# Changing a minibinder against a CoxG family protein

Target, a CoxG family protein from Hyphomicrobiales: MELYDEVAINASPKQVYAALNDLDVLKRCIPGCGGLQRLSDTELEAMVVLKIGPIKARFSGIVKLDQSGAPESFSLSGHGNGGMAGHVRGGAQVTLVADGVDRTILRYGARAEVGGKLAQLGNRLVQSTARTLSAKFFETFAVVAGGNAVQAIKR

Starting binder: SNLSAARSKYAALAAEGEKIAMYFLLSPTKEAFKSSNWKEELEEIQDSLDEENPNGRFFYDVLKKAKNGEISGDEALEILKKRIESQ

Predicted structure:
């Protein structure tokens, strides 16, 4: 499964890149985030509760970061275990393009593969869920990274 | 317009996903009713349901009735199948 999209953010690329690497920002943006801890410069541990229609599944796993393209690009890959629901593996690539002063076009591509019982749900449900979660993430992220007056700091 | 058509497609996809996920739950539910630990297994299925989702709440409540002896396992499965097919 693959998806691609973009979002406009009212912040400079440098500010956007910094926000993408801020764990407090990420915790606020990840739907269902139950925990996010840095294990090293390049690894995070995450625990997330996902809602897939009538199903609620808890996932935990490791995310590896690739910051070698800073500050213009950023990628990640990882895997998660959801017990009865199965497991997921995937990655994302983010590119930041300046759109004037203090404005950025964030372009992202994402891939996911599901296994175990999740694979029985089929590509349509997986793709719909991934698209919904990505949209929620970046909608919140655009407000937090760009909407300075909207209380990104009151957390 | 393209925007209205896109919204209609997303709504249809979401509805199909609800139905697929409900069918996904039937198999483990049927197997749970065959188990000597069937109440515990139904509780595990209930723990994976989102009670804030109307179909999740419906599924949860049907399994609760079966655990309480108000309906049989076969009756519960039939009720769940009918709910899914009415979607």
């Amino acid at each position: 499964m693959e998806l691609y999209d973009e979002v406009a953010i009212n912040a400079s690329p440098k500010q956007v890149y910094a926000a993408l690497n801020d764990l407090d920002v990420l915790k606020r943006c990840i739907p269902g985030c139950g925990g996010l801890q840095r294990l090293s410069d390049t690894e995070l541990e995450a625990m997330v509760v996902l809602k897939i229609g009538p199903i609620k599944a808890r996932f935990s796993g490791i995310v590896k970061l690739d910051q070698s393209g800073a500050p213009e690009s950023f990628s990640l890959s990882g895997h998660g275990n959801g017990g009865m629901a199965g497991h997921v593996r995937g990655g994302a690539q983010v590119t930041l393009v300046a759109d004037g002063v203090d404005r950025t076009i964030l372009r992202y591509g994402a891939r996911a593969e599901v296994g175990g019982k999740l694979a029985q749900l089929g590509n349509r449900l997986v793709q719909s869920t991934a698209r919904t979660l990505s949209a929620k993430f970046f909608e919140t992220f655009a407000v937090v990274a760009g909407g300075n007056a909207v209380q990104a700091i009151k957390r | 317009s393209n925007l209205s058509a896109a919204r209609s497609k997303y709504a249809a996809l979401a509805a199909e996903g609800e139905k697929i996920a409900m069918y996904f739950l039937l198999s483990p539910t049927k197997e749970a009713f065959k188990s000597s630990n069937w109440k515990e297994e139904l509780e595990e299925i209930q723990d994976s349901l989102d009670e804030e989702n109307p179909n999740g709440r419906f599924f949860y409540d049907v399994l609760k009735k079966a655990k309480n002896g108000e309906i049989s396992g076969d009756e519960a499965l039939e009720i769940l199948k009918k709910r899914i097919e009415s979607q």

All structures and effects on binding described here are computed predictions rather than measurements.

## Candidate 1

What does L13E+P28L, in the binder's first helix, do to the starting design?

Result: The pair is predicted to improve binding, and this candidate becomes the baseline, the best design so far. Binder Leu13 rests against target Ser128, whereas Glu13 forms a salt bridge with target Arg131. Binder Pro28 has no lasting contact, but Leu28 lies against target Lys117. Leucine also generally suits a helix better than proline. Either change could account for the gain.

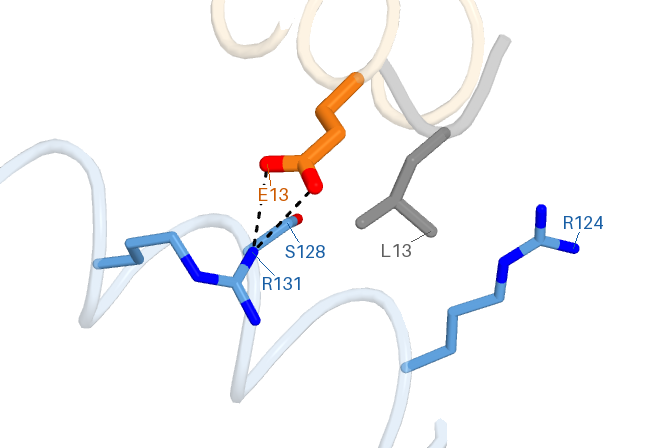
L13E, with the old side chain in gray, the new one in orange, and target Arg124, Ser128 and Arg131 in blue. Only one of the repeated predictions is pictured each time, with dashes for its possible hydrogen bonds; only those that persist from model to model count as bonds in the text.

## Candidate 2

How does E13A+L28P compare with the new baseline?

Result: It is inferior by the score and is set aside. Binder Ala13 makes a backbone hydrogen bond to target Ser128 but cannot keep the salt bridge to Arg131. With proline back at position 28, both that residue and binder Phe24 lose touch with target Lys117. Both losses plausibly contribute.

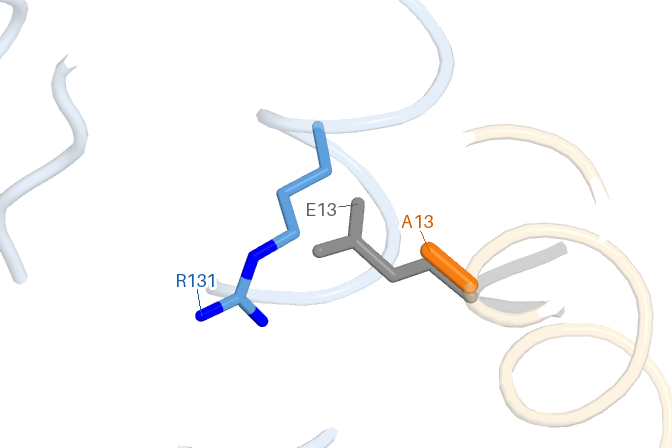
E13A beside target Arg131, with the old binder laid onto the new pose.

## Candidate 3

What follows from E18A+L49Q+N55E?

Result: The predicted effect is negative, so the baseline stays. In the binder's first helix, Glu18 touches target Gly53 and Pro54, while Ala18 reaches only Pro54. The other changes turn glancing contacts into firmer ones: loop residue Gln49 hydrogen-bonds to the backbone of target Lys56, and Glu55, in the third helix, meets target Pro54. Elsewhere, binder Ala21 loses Pro54, and binder Phe24 trades target Gln120 for Ala85 and Leu118. These mixed gains and losses point to no single cause.

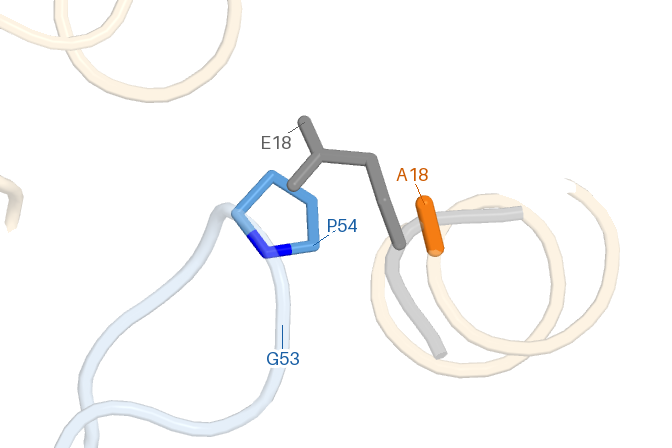
E18A with target Gly53 and Pro54.

## Candidate 4

What happens when A21G+L28A shortens two residues of the first helix?

Result: These changes are predicted to impair binding and are dropped. The methyl group of binder Ala21 fits against target Pro54 and Ile55; Gly21 only grazes them and Ile52. Binder Ala28 gives up target Lys117 and just brushes Met84. Binder Phe24 and Ile45 gain contact with Met84, apparently too little to compensate. Glycine may also loosen the helix.

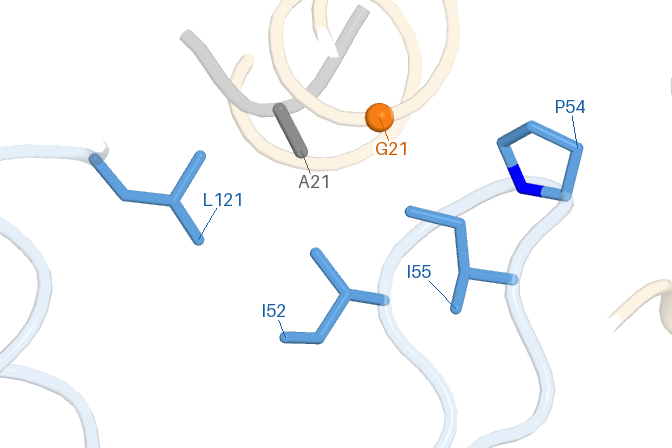
A21G among target Ile52, Pro54, Ile55 and Leu121.

## Candidate 5

How does the binder fare with E18D+A21K+L49D?

Result: The predicted effect is strongly negative, and the baseline is kept. The binder cannot be placed reliably, so its new contacts are unknown. In the baseline, binder Glu18 lies on target Gly53 and Pro54, Ala21 sits against Pro54 and Ile55, and Leu49 skims Pro54 and Lys56. A long, charged lysine may not fit the nonpolar spot that alanine occupies, although the aspartates could share the blame.

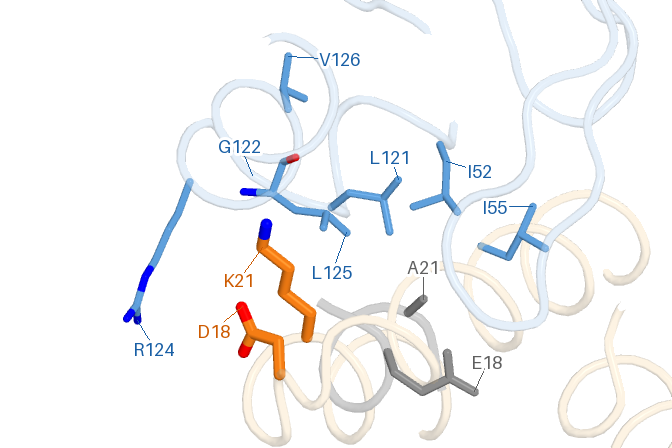
A21K+E18D laid onto the earlier design's pose, with target Ile52, Ile55, Leu121, Gly122, Arg124, Leu125 and Val126.

## Candidate 6

What is the effect of M22Y+L28T, both in the first helix?

Result: Predicted binding is about the same, and neither change is adopted. Binder Tyr22 leans on target Pro54 as methionine does. Binder Thr28 loses leucine's contact with target Lys117. Either that loss is modest or tyrosine offsets it.

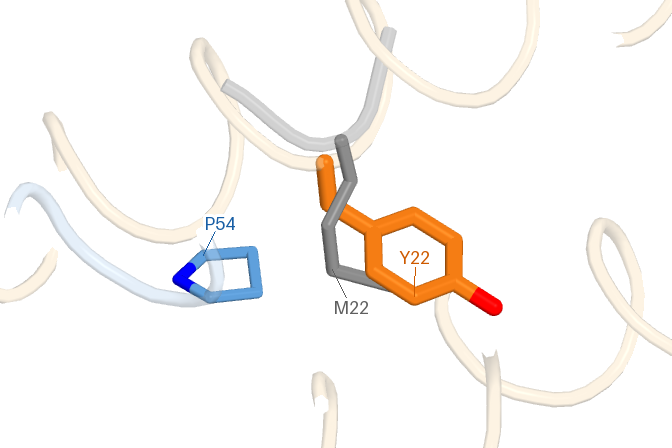
M22Y next to target Pro54.

## Candidate 7

Where does F24E+E52Q leave the design?

Result: The candidate is inferior by the score, so the baseline stands. Binder Phe24, in the first helix, spans target Ile55, Lys117, Gln120 and Leu121; Glu24 retains only Leu121. In the binder's loop, Gln52 replaces a salt bridge to target Lys51 with a hydrogen bond. The binder also shifts, parting its Ile20 from target Leu125 and its Ala21 from target Ile55. Placing a charge on a largely nonpolar patch is a likely cause, though it is not tested alone.

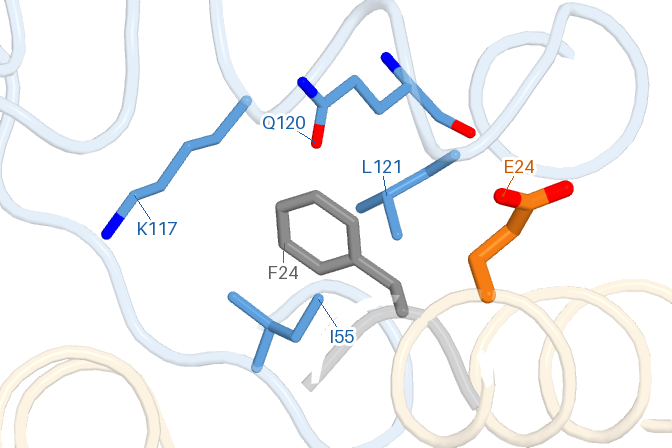
F24E with target Ile55, Lys117, Gln120 and Leu121.

## Candidate 8

What do the two aromatic rings of E13Y+L28F bring?

Result: They are predicted to impair binding and are not kept. Binder Tyr13 lies against target Arg131 and makes a backbone hydrogen bond to Ser128, but the salt bridge is gone. Binder Phe28 keeps target Lys117 and adds Gln120. The extra contact may be worth less than the lost charge pair, or either ring may fit poorly.

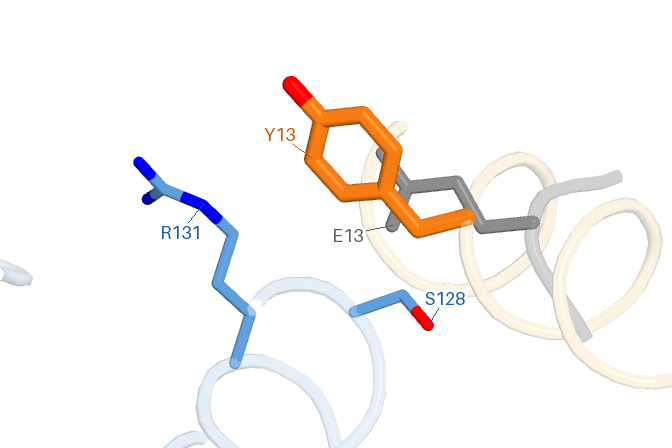
E13Y beside target Ser128 and Arg131.

## Candidate 9

How does G17H+S48N compare with the baseline?

Result: The predicted effect is positive, and both changes carry forward. In the first helix, binder Gly17 scarcely reaches target Leu125, whereas His17 settles against it. In the second helix, binder Asn48 keeps serine's hydrogen bond to target Lys56, which runs between backbones and needs no particular side chain. Filling the space beside Leu125 is the more visible explanation, but the two changes are not separated.

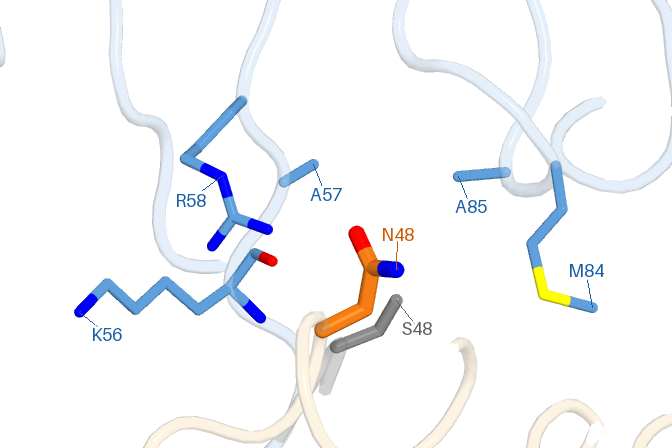
S48N with target Lys56, Ala57, Arg58, Met84 and Ala85.

## Candidate 10

What comes of L28A+E41K+I45V?

Result: The candidate is roughly level by the score, leaving the baseline in place. Binder Ala28 loses target Lys117 and only brushes Met84. In the second helix, binder Val45 touches Met84 more faintly than Ile45 does, and position 41 has no lasting contact with either charge. The thinner contacts do not explain why the score holds.

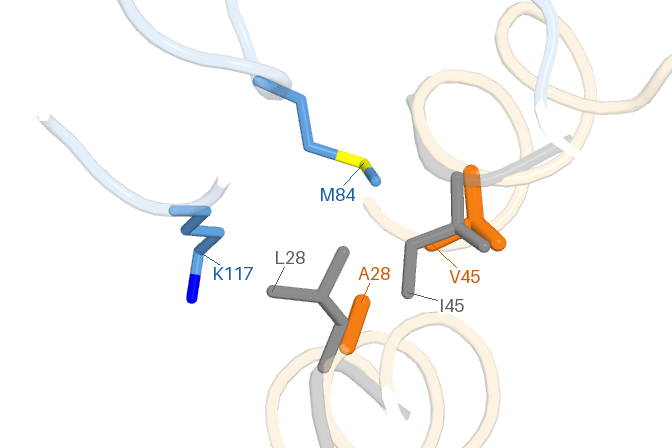
L28A+I45V with target Met84 and Lys117.

## Candidate 11

How does the design respond to F24I+L28G+E44R?

Result: The set is predicted to impair binding and is discarded. Binder Ile24 holds target Gln120 and Leu121 but misses Ile55 and Lys117, which phenylalanine reaches. Binder Gly28 also loses Lys117, while Arg44, in the second helix, meets target Met84 as glutamate does. Together with Candidate 7, this suggests that position 24 benefits from the ring's breadth as well as its nonpolar character, though glycine in the helix may also be costly.

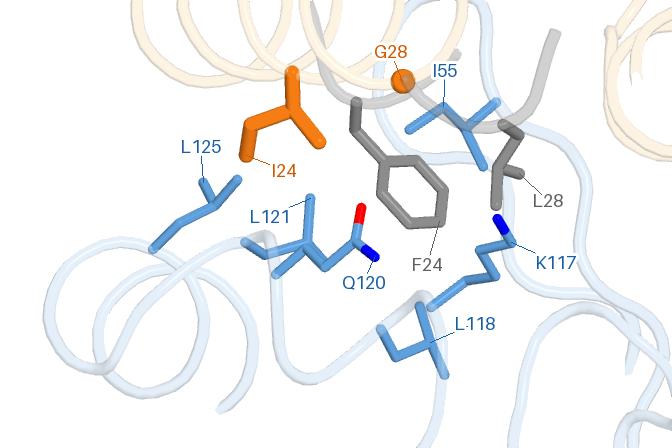
F24I+L28G among target Ile55, Lys117, Leu118, Gln120, Leu121 and Leu125.

## Candidate 12

What does E41K+I45V do with binder Leu28 left in place?

Result: It is superior by the score and becomes the baseline. Binder Val45 rests on target Met84 as isoleucine does, and Lys41 now grazes it. Binder Ser27 gains hydrogen bonds to target Lys117 and Gln120, binder Phe24 exchanges Gln120 for Ala85, and binder Glu18 loses target Gly53. The benefit may come from this resettling of the first helix. Candidate 10 differs only by L28A, so the predictions favor leucine over alanine in this setting.

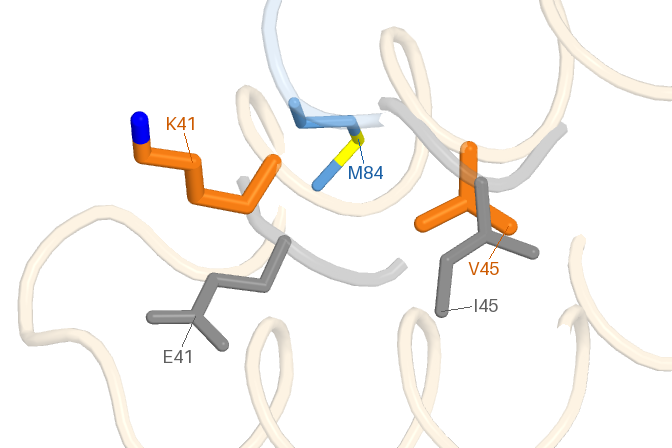
I45V+E41K near target Met84.

## Candidate 13

What is the outcome of F33L+L49I+N53K?

Result: Binding is predicted to improve, and all three changes join the baseline. Binder position 33, in the first helix, has no lasting target contact before or after. In the binder's loop, Ile49 skims target Pro54 and Lys56 as leucine does. Binder Lys53 keeps asparagine's hydrogen bond to the backbone of target Gly53 and its contact with Pro54, but no longer packs against Gly53. The contacts do not account for the gain.

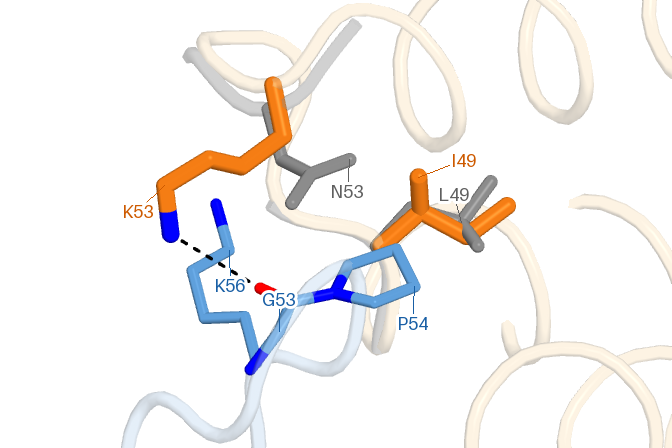
N53K+L49I with target Gly53, Pro54 and Lys56.

## Candidate 14

How does A5G+S27N+K81R fare?

Result: The predicted effect is about neutral, and the baseline is retained. Binder Asn27 keeps the hydrogen bond to target Gln120 but loses serine's bond to Lys117, which hints that the latter is dispensable. Binder positions 5 and 81, in the first and fourth helices, make no regular contact with the target in either form.

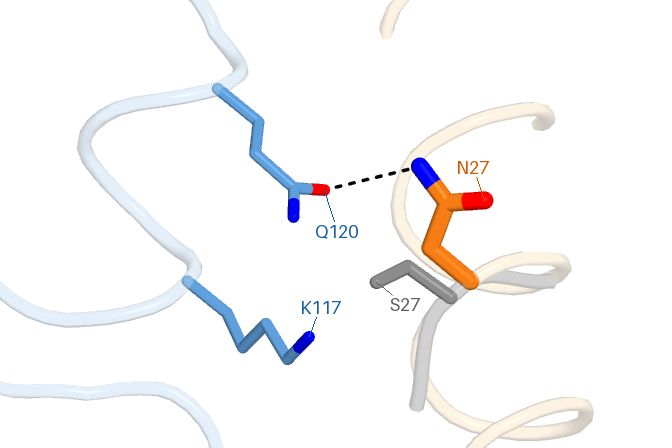
S27N beside target Lys117 and Gln120.

## Candidate 15

What happens with K19R+E51P?

Result: Predicted binding is essentially unchanged, so neither change is taken up. Binder position 19, in the first helix, has no stable partner as lysine or arginine. In the binder's loop, Pro51 lightly touches target Lys56 where Glu51 has no lasting contact, and neighboring Asp50 stops packing against target Pro54. These small adjustments appear to be tolerated.

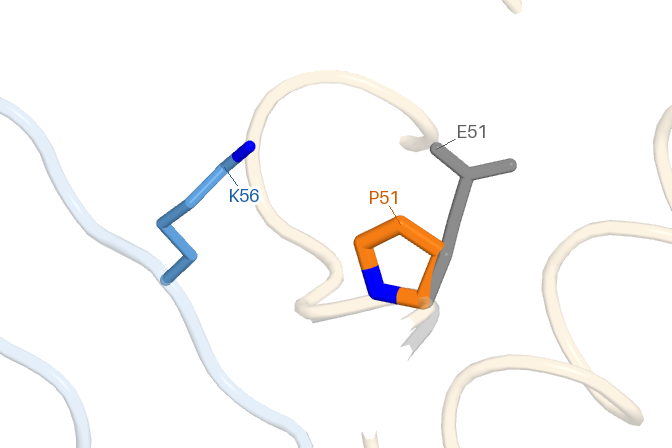
E51P near target Lys56.

## What this target wants from a binder

The best design is Candidate 13, far superior to the start by the score and with a confidently predicted interface. It carries L13E+G17H+P28L+F33L+E41K+I45V+S48N+L49I+N53K.

Final binder: SNLSAARSKYAAEAAEHEKIAMYFLLSLTKEALKSSNWKEKLEEVQDNIDEEKPNGRFFYDVLKKAKNGEISGDEALEILKKRIESQ

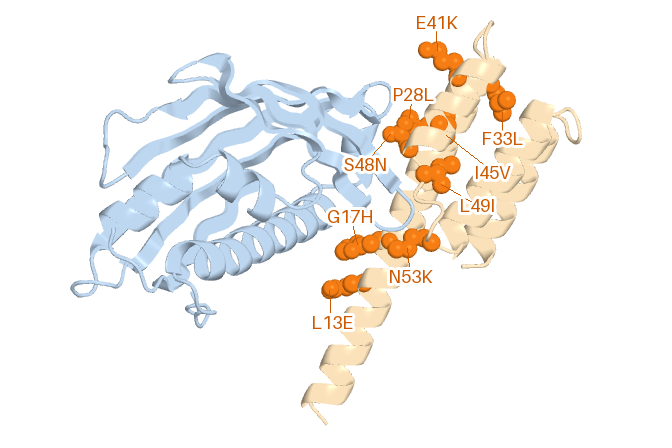
The whole final complex, with the target in pale blue, the binder in pale orange and the side chains that differ from the start as orange spheres.

The predictions favor a largely nonpolar face on the binder's first helix, covering target Pro54, Ile55, Leu118, Leu121 and Leu125. At its center are a small Ala21 and a broad, aromatic Phe24, flanked by Ile20 and Leu25, with His17 reaching target Leu125. Around target Lys117, the binder offers packing from Leu28, a hydrogen bond from Ser27 and a salt bridge from Glu31. Leucine is preferred to alanine at position 28, though threonine is tolerated alongside M22Y. Binder Glu13 is retained, but it only ever changes together with position 28, and its salt bridge to target Arg131 is not among the final contacts.

In the second helix, binder Glu44 and Val45 cover target Met84. Binder Asn48, Asp50 and Lys53 hydrogen-bond to the target backbone at Lys56, Pro54 and Gly53, respectively. The bonds from positions 48 and 53 survive a change of side chain, so geometry may matter more there than identity.

The predictions disfavor candidates that put a charge at binder position 21 or 24, remove the Phe24 ring, or place glycine or proline at contact positions of the first helix. Each of these cautions is inferred from changes made in combination.